Biochemist: The target is a STAS/SEC14 domain-containing protein from Cytophagales, possibly just one domain of it: MSLPKGLYKKSFNGHEVIVSDYRGLTDNEMLIMVQALEQLILEENKPSSRLVYAQGVELPMPVRIFLRKMGGRVKHIPSKIAVIGTSTAKRLLLQSYNRIIGGTMRFYDEEKDAIAYLTS

The starting nanobody, numbered sequentially along the chain: QVQLVESGGGSVQAGGSLRLSCAASGSIDDFDAMAWFRQAPGKGREGVAVIFHGLTIYDAVKGRFTISQDNAKNTLYLQMNSLKPEDTAMYYCAATNRFNIADQRLRPSEVQYWGQGTQVTVSS

This is the structural model for those sequences.
Amino acid sequence: MSLPKGLYKKSFNGHEVIVSDYRGLTDNEMLIMVQALEQLILEENKPSSRLVYAQGVELPMPVRIFLRKMGGRVKHIPSKIAVIGTSTAKRLLLQSYNRIIGGTMRFYDEEKDAIAYLTS
Amino acid sequence: QVQLVESGGGSVQAGGSLRLSCAASGSIDDFDAMAWFRQAPGKGREGVAVIFHGLTIYDAVKGRFTISQDNAKNTLYLQMNSLKPEDTAMYYCAATNRFNIADQRLRPSEVQYWGQGTQVTVSS
């Protein structure tokens, strides 16, 4: 029923967006959040728009492994994903995930540009 | 079908150490969680330690036991130190994708694959 810290839904211009905010989370809180995200996507079983705040965040190994496995398990459910605040190195790593999920993940510096992608 | 086979059990005096191993026939990378359980005579199986993609989530014995995995060797380990007579039990390896991290503990009903068990006996 209630979603864990960092995971919530928000409306932008009438469009429902699933937000994953990694900022300030401990490693354990990140794991709880990404597991809940997978459960949410699978349970709703419908196209989703996802906004990710990752400014200043380094993803620990268990989270990176889980996200890769989650990508494979949920790729049959269409999604648009906008990621804010990644480094060049993280963008390169995420591009390999992006190819697995069909190229729908995009990277932005500013929230307004991310929202424009998710609501187009 | 994944098979899990434990080894390393035996008899030891209190204060001693043992290292349990669990060899898997399939890749342990395929599971979100691996765990050790134990069952003392007349009791149910209880969780001892749970590892989630290399991160220890739960440790029932406050640092006396250490769970670890070596994905290259396809093996889960339990290092047991400062053993006490109450640690006497059959120890089981477990694997699953049904672990809810927020619960911290893995329940036996959530386990997908069990090993056959290895006996640990600690004498006073």

Structural biologist: All the structures and binding outcomes here are computed rather than measured.

Biochemist: What does F99Q/I101F do in the nanobody's CDR3?

Structural biologist: The starting design has no reliable pose, so the old residues have no assignable partners. The predicted effect is negative. The variant is just as hard to place, leaving no contacts to explain why.

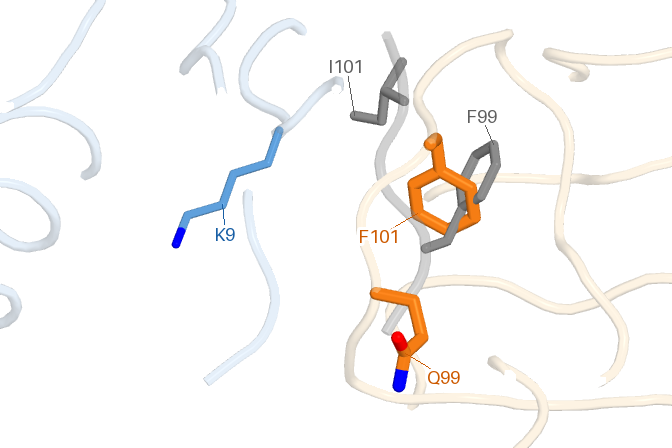
F99Q/I101F near target K9, with the old binder overlaid on the new pose; old side chains are gray, new ones orange and target residues blue. The close-ups each come from a single predicted structure, whose polar contacts are dashed; the description keeps to bonds found in a majority of the models.

Biochemist: And D30Q/N100T/I101T, spanning CDR1 and CDR3?

Structural biologist: Again, the old contacts are unknown. This is expected to be a weaker binder than the start. Its placement stays uncertain too, so the cause is unclear.

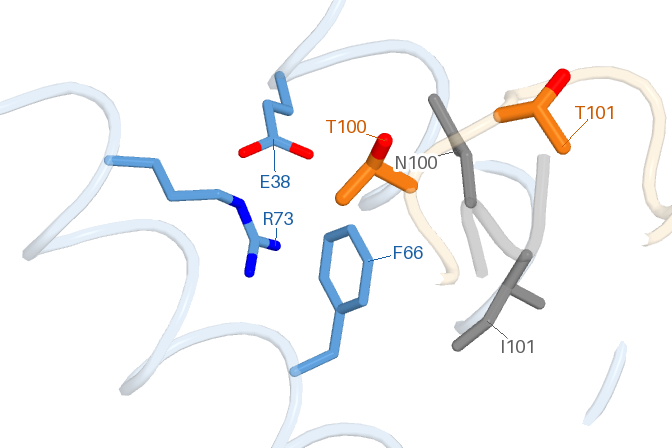
N100T and I101T near target E38, F66 and R73, with the old binder overlaid on the new pose.

Biochemist: What about D29Y/D103S?

Structural biologist: These aspartates, in CDR1 and CDR3, have no established partners. Replacing them is predicted to strengthen binding, giving the best design so far. A credible pose emerges on the target's helices, with the Y29 backbone hydrogen-bonding to target K69, while S103 makes no lasting contact. The ring or the reduced negative charge may help, but the edits aren't separated.

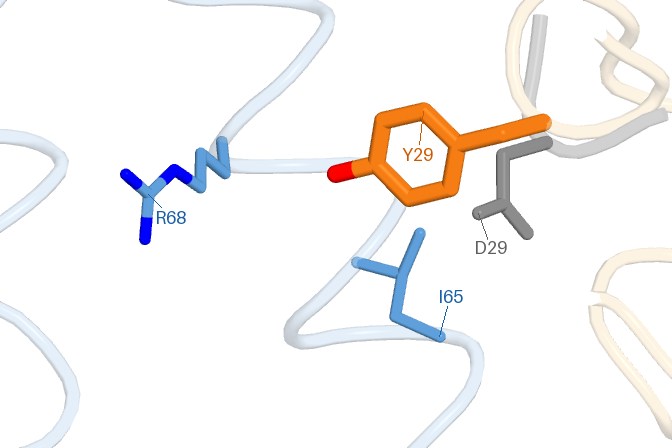
D29Y beside target I65 and R68.

Biochemist: Building on that, D30L/D32N/I101L?

Structural biologist: In CDR1, the D30 backbone hydrogen-bonds to target K69, and D32 rests against target F66 and forms salt bridges with K69 and R73. I101 lies against target L31, I32 and Q35, with a backbone hydrogen bond to Q35. The variant is expected to reduce affinity sharply, and no dependable pose remains. Losing the salt bridges is a plausible cause, though not an isolated one.

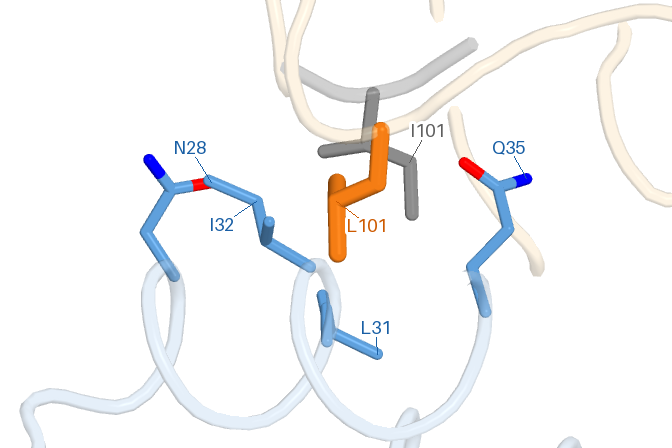
I101L by target N28, L31, I32 and Q35, with the variant overlaid on the earlier pose.

Biochemist: How does I28L/H53N/I101V fare?

Structural biologist: I28 in CDR1 has no regular partner, H53 in CDR2 leans on target P62, I65 and K69, and I101 sits at target L31, I32 and Q35. We expect a much stronger binder, and it becomes the best design so far.

N53 still meets P62 and I65 and now hydrogen-bonds to K69. V101 keeps I32 and the backbone bond to Q35, while L28 stays unengaged. The binder's Y29 settles against K69, and its F31 gains a backbone bond to K69 as D30 loses one. The smaller side chains may let the loops seat better.

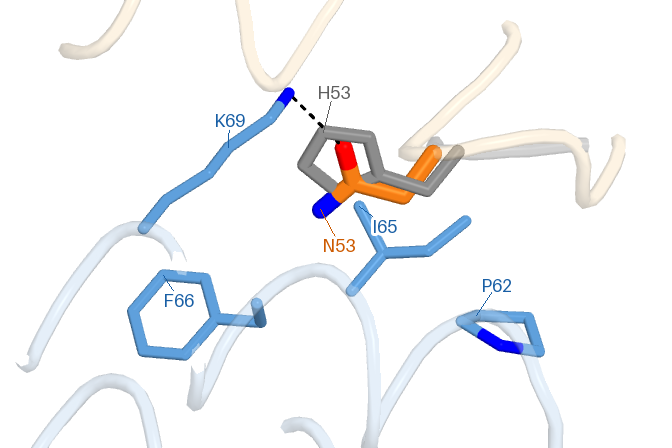
H53N among target P62, I65, F66 and K69.

Biochemist: What happens with Y29A/F99R?

Structural biologist: Y29 lies against target I65 and K69, with its backbone bond to K69, and the F99 backbone bonds to target Q35. The predicted effect is strongly negative, and the pose becomes unreliable. Alanine gives up the ring's packing, and arginine might disturb CDR3; either could be responsible.

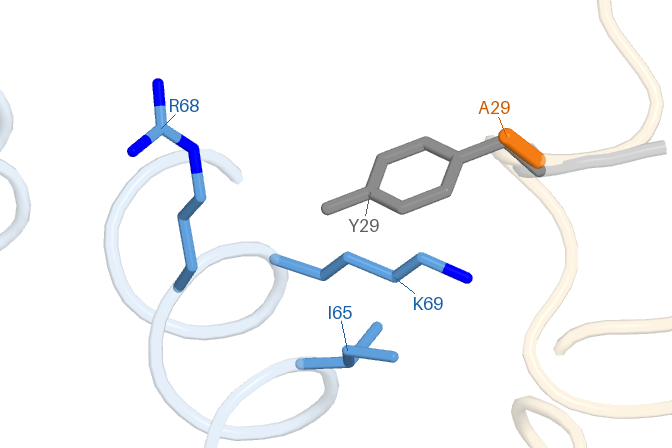
Y29A near target I65, R68 and K69.

Biochemist: And L106P on its own?

Structural biologist: L106, in CDR3, doesn't consistently touch the target. The edit is expected to enhance affinity, so it joins the best design so far. P106 has no steady partner either, so contacts don't explain the gain. Proline restricts the backbone and may help hold the loop in shape.

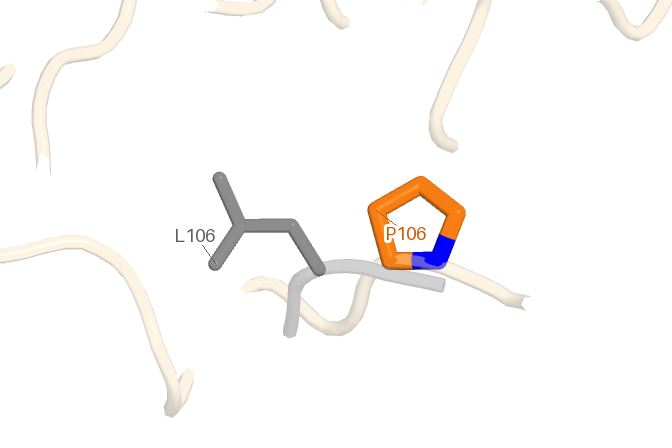
L106P, with no target residue close enough to show.

Biochemist: What about D32N/F99L?

Structural biologist: D32 touches target F66 and pairs with K69 and R73, though it also lies near the like-charged E38. F99 has its backbone bond to target Q35. The pair is predicted to weaken binding greatly, and the nanobody can no longer be placed with confidence. Asparagine resembles aspartate in shape but is neutral, which suggests the charge matters, although F99L may contribute.

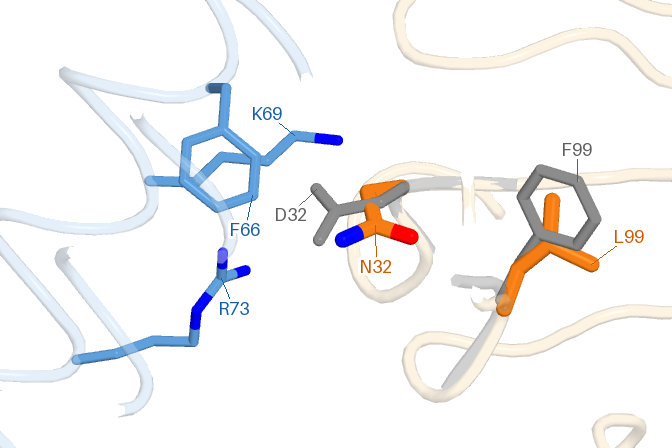
D32N/F99L, with target F66, K69 and R73 shown and the variant overlaid on the earlier pose.

Biochemist: How about D30L/N53I?

Structural biologist: D30 only grazes target K69, while N53 contacts P62 and I65 and hydrogen-bonds to K69. This variant is expected to be a weaker binder. L30 also just brushes K69. I53 fits against P62, I65 and K69, but its side chain cannot hydrogen-bond, and Y29 loses contact with I65. Extra hydrophobic surface seems a poor trade for that bond.

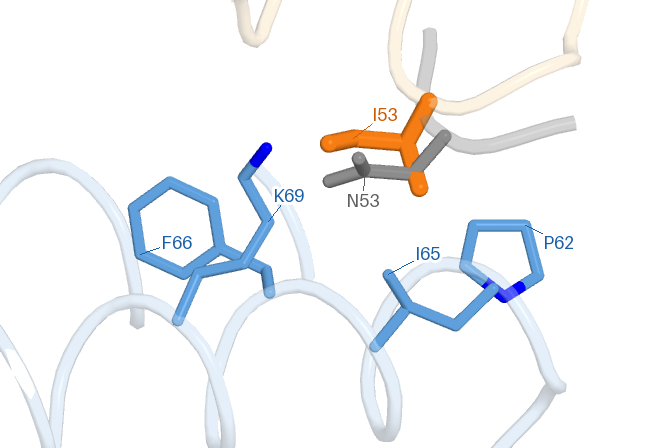
N53I among target P62, I65, F66 and K69.

Biochemist: And D32Y/F52R/A102S, across all three loops?

Structural biologist: D32 bridges target K69 and R73, F52 in CDR2 nestles against target L31 and F66, and A102 in CDR3 touches target I32. The predicted effect is large and negative, with no trustworthy pose. The edits remove an acid from basic partners and put polar groups against hydrophobic ones, so any could be costly.

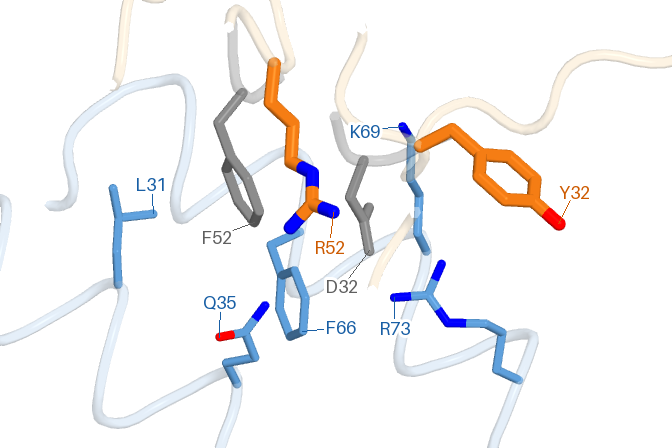
D32Y and F52R near target L31, Q35, F66, K69 and R73, with the variant overlaid on the earlier pose.

Biochemist: What does D32G do alone?

Structural biologist: It removes the side chain lying on target F66 between K69 and R73. That is expected to reduce affinity severely, and the pose is lost. This isolates position 32. Glycine also loosens the backbone, but since variants with asparagine or tyrosine here lose the pose too, the salt bridges are the likeliest explanation.

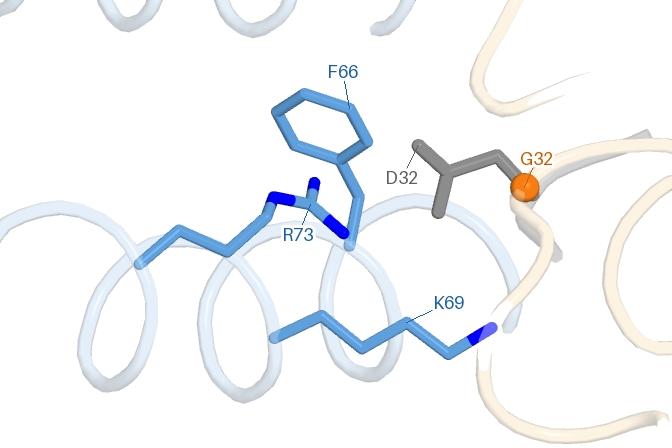
D32G near target F66, K69 and R73, with the variant overlaid on the earlier pose.

Biochemist: What about Y29D/N53G/F99L?

Structural biologist: Y29 rests on target I65 and K69, N53 meets P62, I65 and K69, and F99 bonds to Q35 through its backbone. The prediction is a far weaker binder. D29 keeps the backbone bond to K69 and forms salt bridges with R68 and K69, but the binder's D32 loses its own bridge to K69. G53 scarcely reaches P62 and I65, while L99 keeps the Q35 bond. Lost packing and competition for K69 may outweigh the new charge pairs.

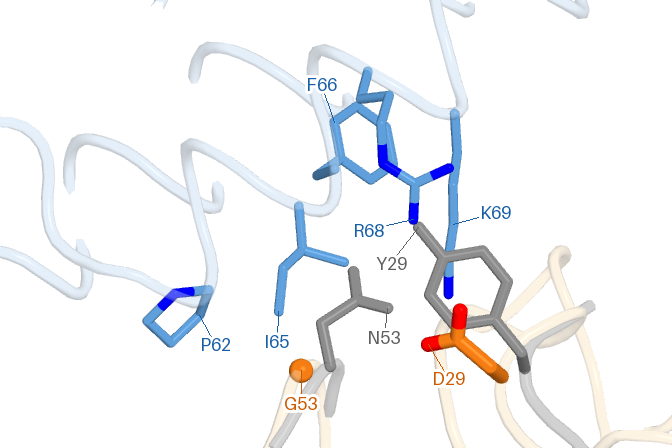
Y29D and N53G beside target P62, I65, F66, R68 and K69.

Biochemist: How does F31Y/I57R turn out?

Structural biologist: The F31 backbone bonds to target K69, and I57 in CDR2 has no stable contact. Together the edits are predicted to strengthen binding, making this the best design so far. Y31 keeps the backbone bond, R57 hydrogen-bonds to target N28, and V101 now also packs against target L31. Arginine's long polar reach may explain the gain, though Y31 could share the credit.

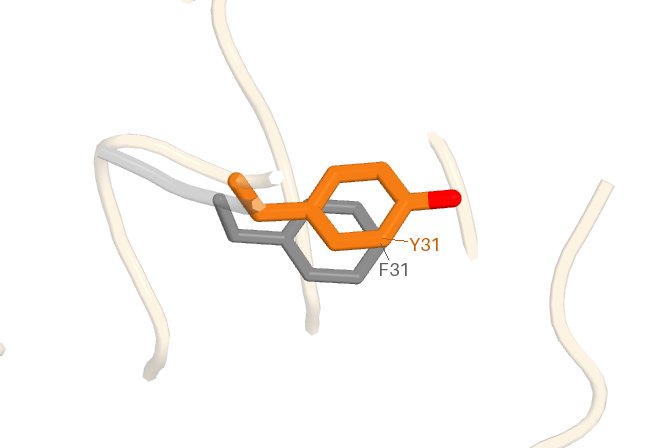
F31Y, with no target residue close enough to show.

Biochemist: And Y29D/N53L/V101L?

Structural biologist: Y29 and N53 cover the target patch formed by P62, I65 and K69, while V101 fits against target L31, I32 and Q35. The predicted effect is negative. D29 keeps only its backbone bond, and L53 shifts to F66 and K69 without a hydrogen bond. L101 keeps L31 and Q35 but not I32. The binder's Y31 loses its bond to K69, and A102 leaves I32. The bulkier leucines may displace the loops, and the tyrosine's packing is gone.

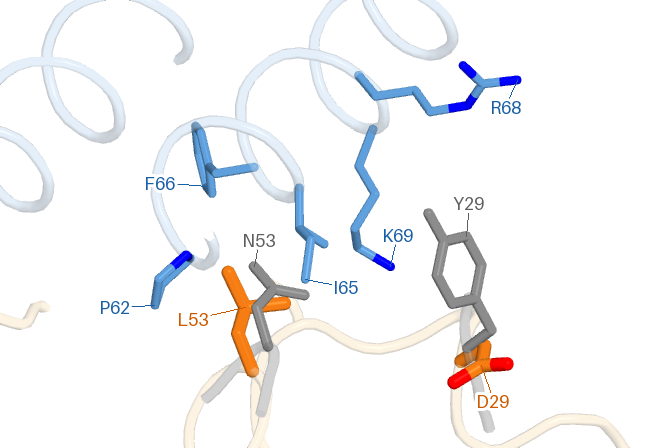
Y29D and N53L beside target P62, I65, F66, R68 and K69.

Biochemist: What about Y29D/N53H?

Structural biologist: Y29 packs against target I65 and K69, and N53 hydrogen-bonds to that same lysine. Restoring both starting residues is expected to reduce affinity. D29 has a backbone bond and a salt bridge to K69, and H53 touches P62, I65, F66 and K69 without a hydrogen bond. Meanwhile, the binder's Y31 and D32 lose their bond and bridge to K69. The edits seem to rearrange the network around this lysine unfavorably.

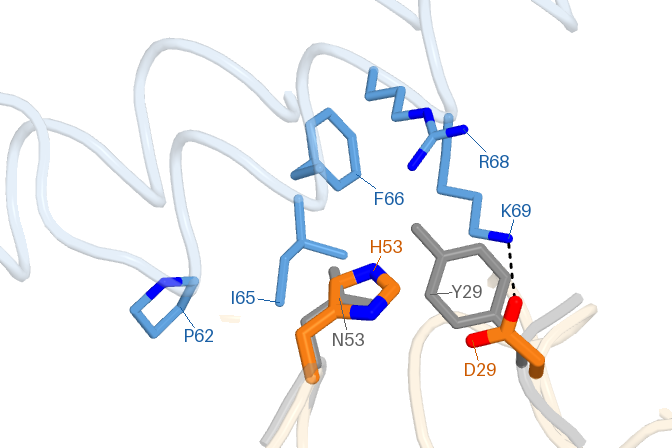
Y29D and N53H beside target P62, I65, F66, R68 and K69.

Biochemist: And N100T/V101N?

Structural biologist: N100 just skims target Q35, while V101 sits against L31, I32 and Q35, with a backbone bond to Q35. The variant is predicted to weaken binding drastically, and it has no convincing pose. A polar amide probably suits that largely hydrophobic patch poorly, although N100T isn't ruled out.

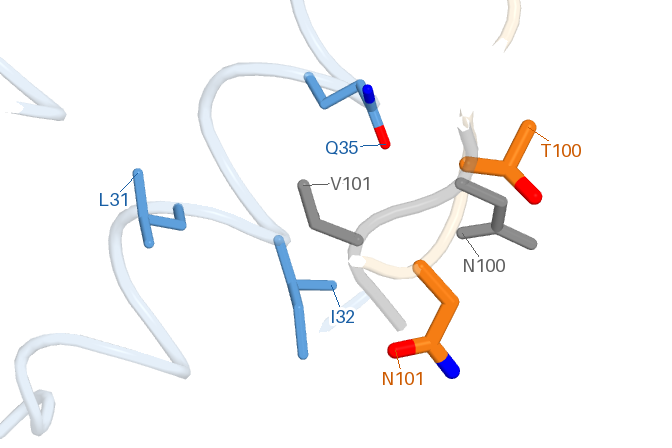
N100T/V101N by target L31, I32 and Q35, with the variant overlaid on the earlier pose.

Biochemist: Which design is best overall?

Structural biologist: The one carrying I28L/D29Y/F31Y/H53N/I57R/I101V/D103S/L106P. It has a confidently modelled interface and is expected to be a much stronger binder than the start.

Its sequence is: QVQLVESGGGSVQAGGSLRLSCAASGSLYDYDAMAWFRQAPGKGREGVAVIFNGLTRYDAVKGRFTISQDNAKNTLYLQMNSLKPEDTAMYYCAATNRFNVASQRPRPSEVQYWGQGTQVTVSS

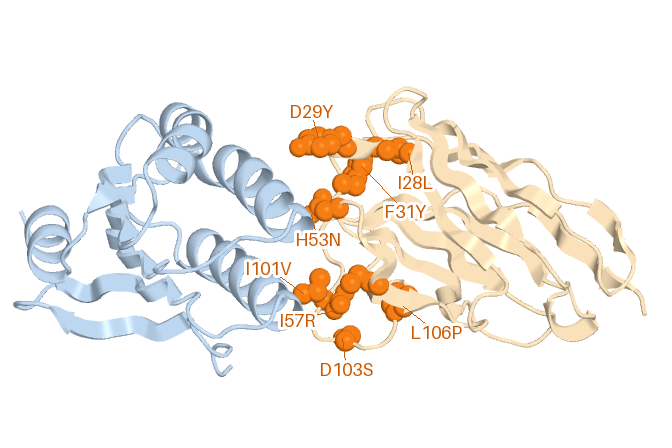
The whole final complex, with the target pale blue, the binder pale orange and side chains that differ from the start as orange spheres.

Biochemist: So what does this target want from a binder?

Structural biologist: The predictions favor an aspartate at binder position 32, pairing with target K69 and R73. Around K69, they favor tyrosine at 29, which also covers target I65, a backbone bond from 31, and a small hydrogen-bonding asparagine at 53.

The target's hydrophobic surface appears to suit nonpolar partners: binder F52 on L31 and F66, L55 on P62, a compact V101 on L31 and I32, and A102 on I32. Backbone bonds from 99 and 101 hold target Q35, arginine at 57 reaches target N28, and proline at 106 is favored without a direct contact.

The predictions argue most clearly against replacing D32. With less certainty, because the edits came in groups, they also disfavor an extra acid at 29, glycine or bulkier residues at 53, and polar side chains at 52 or 101.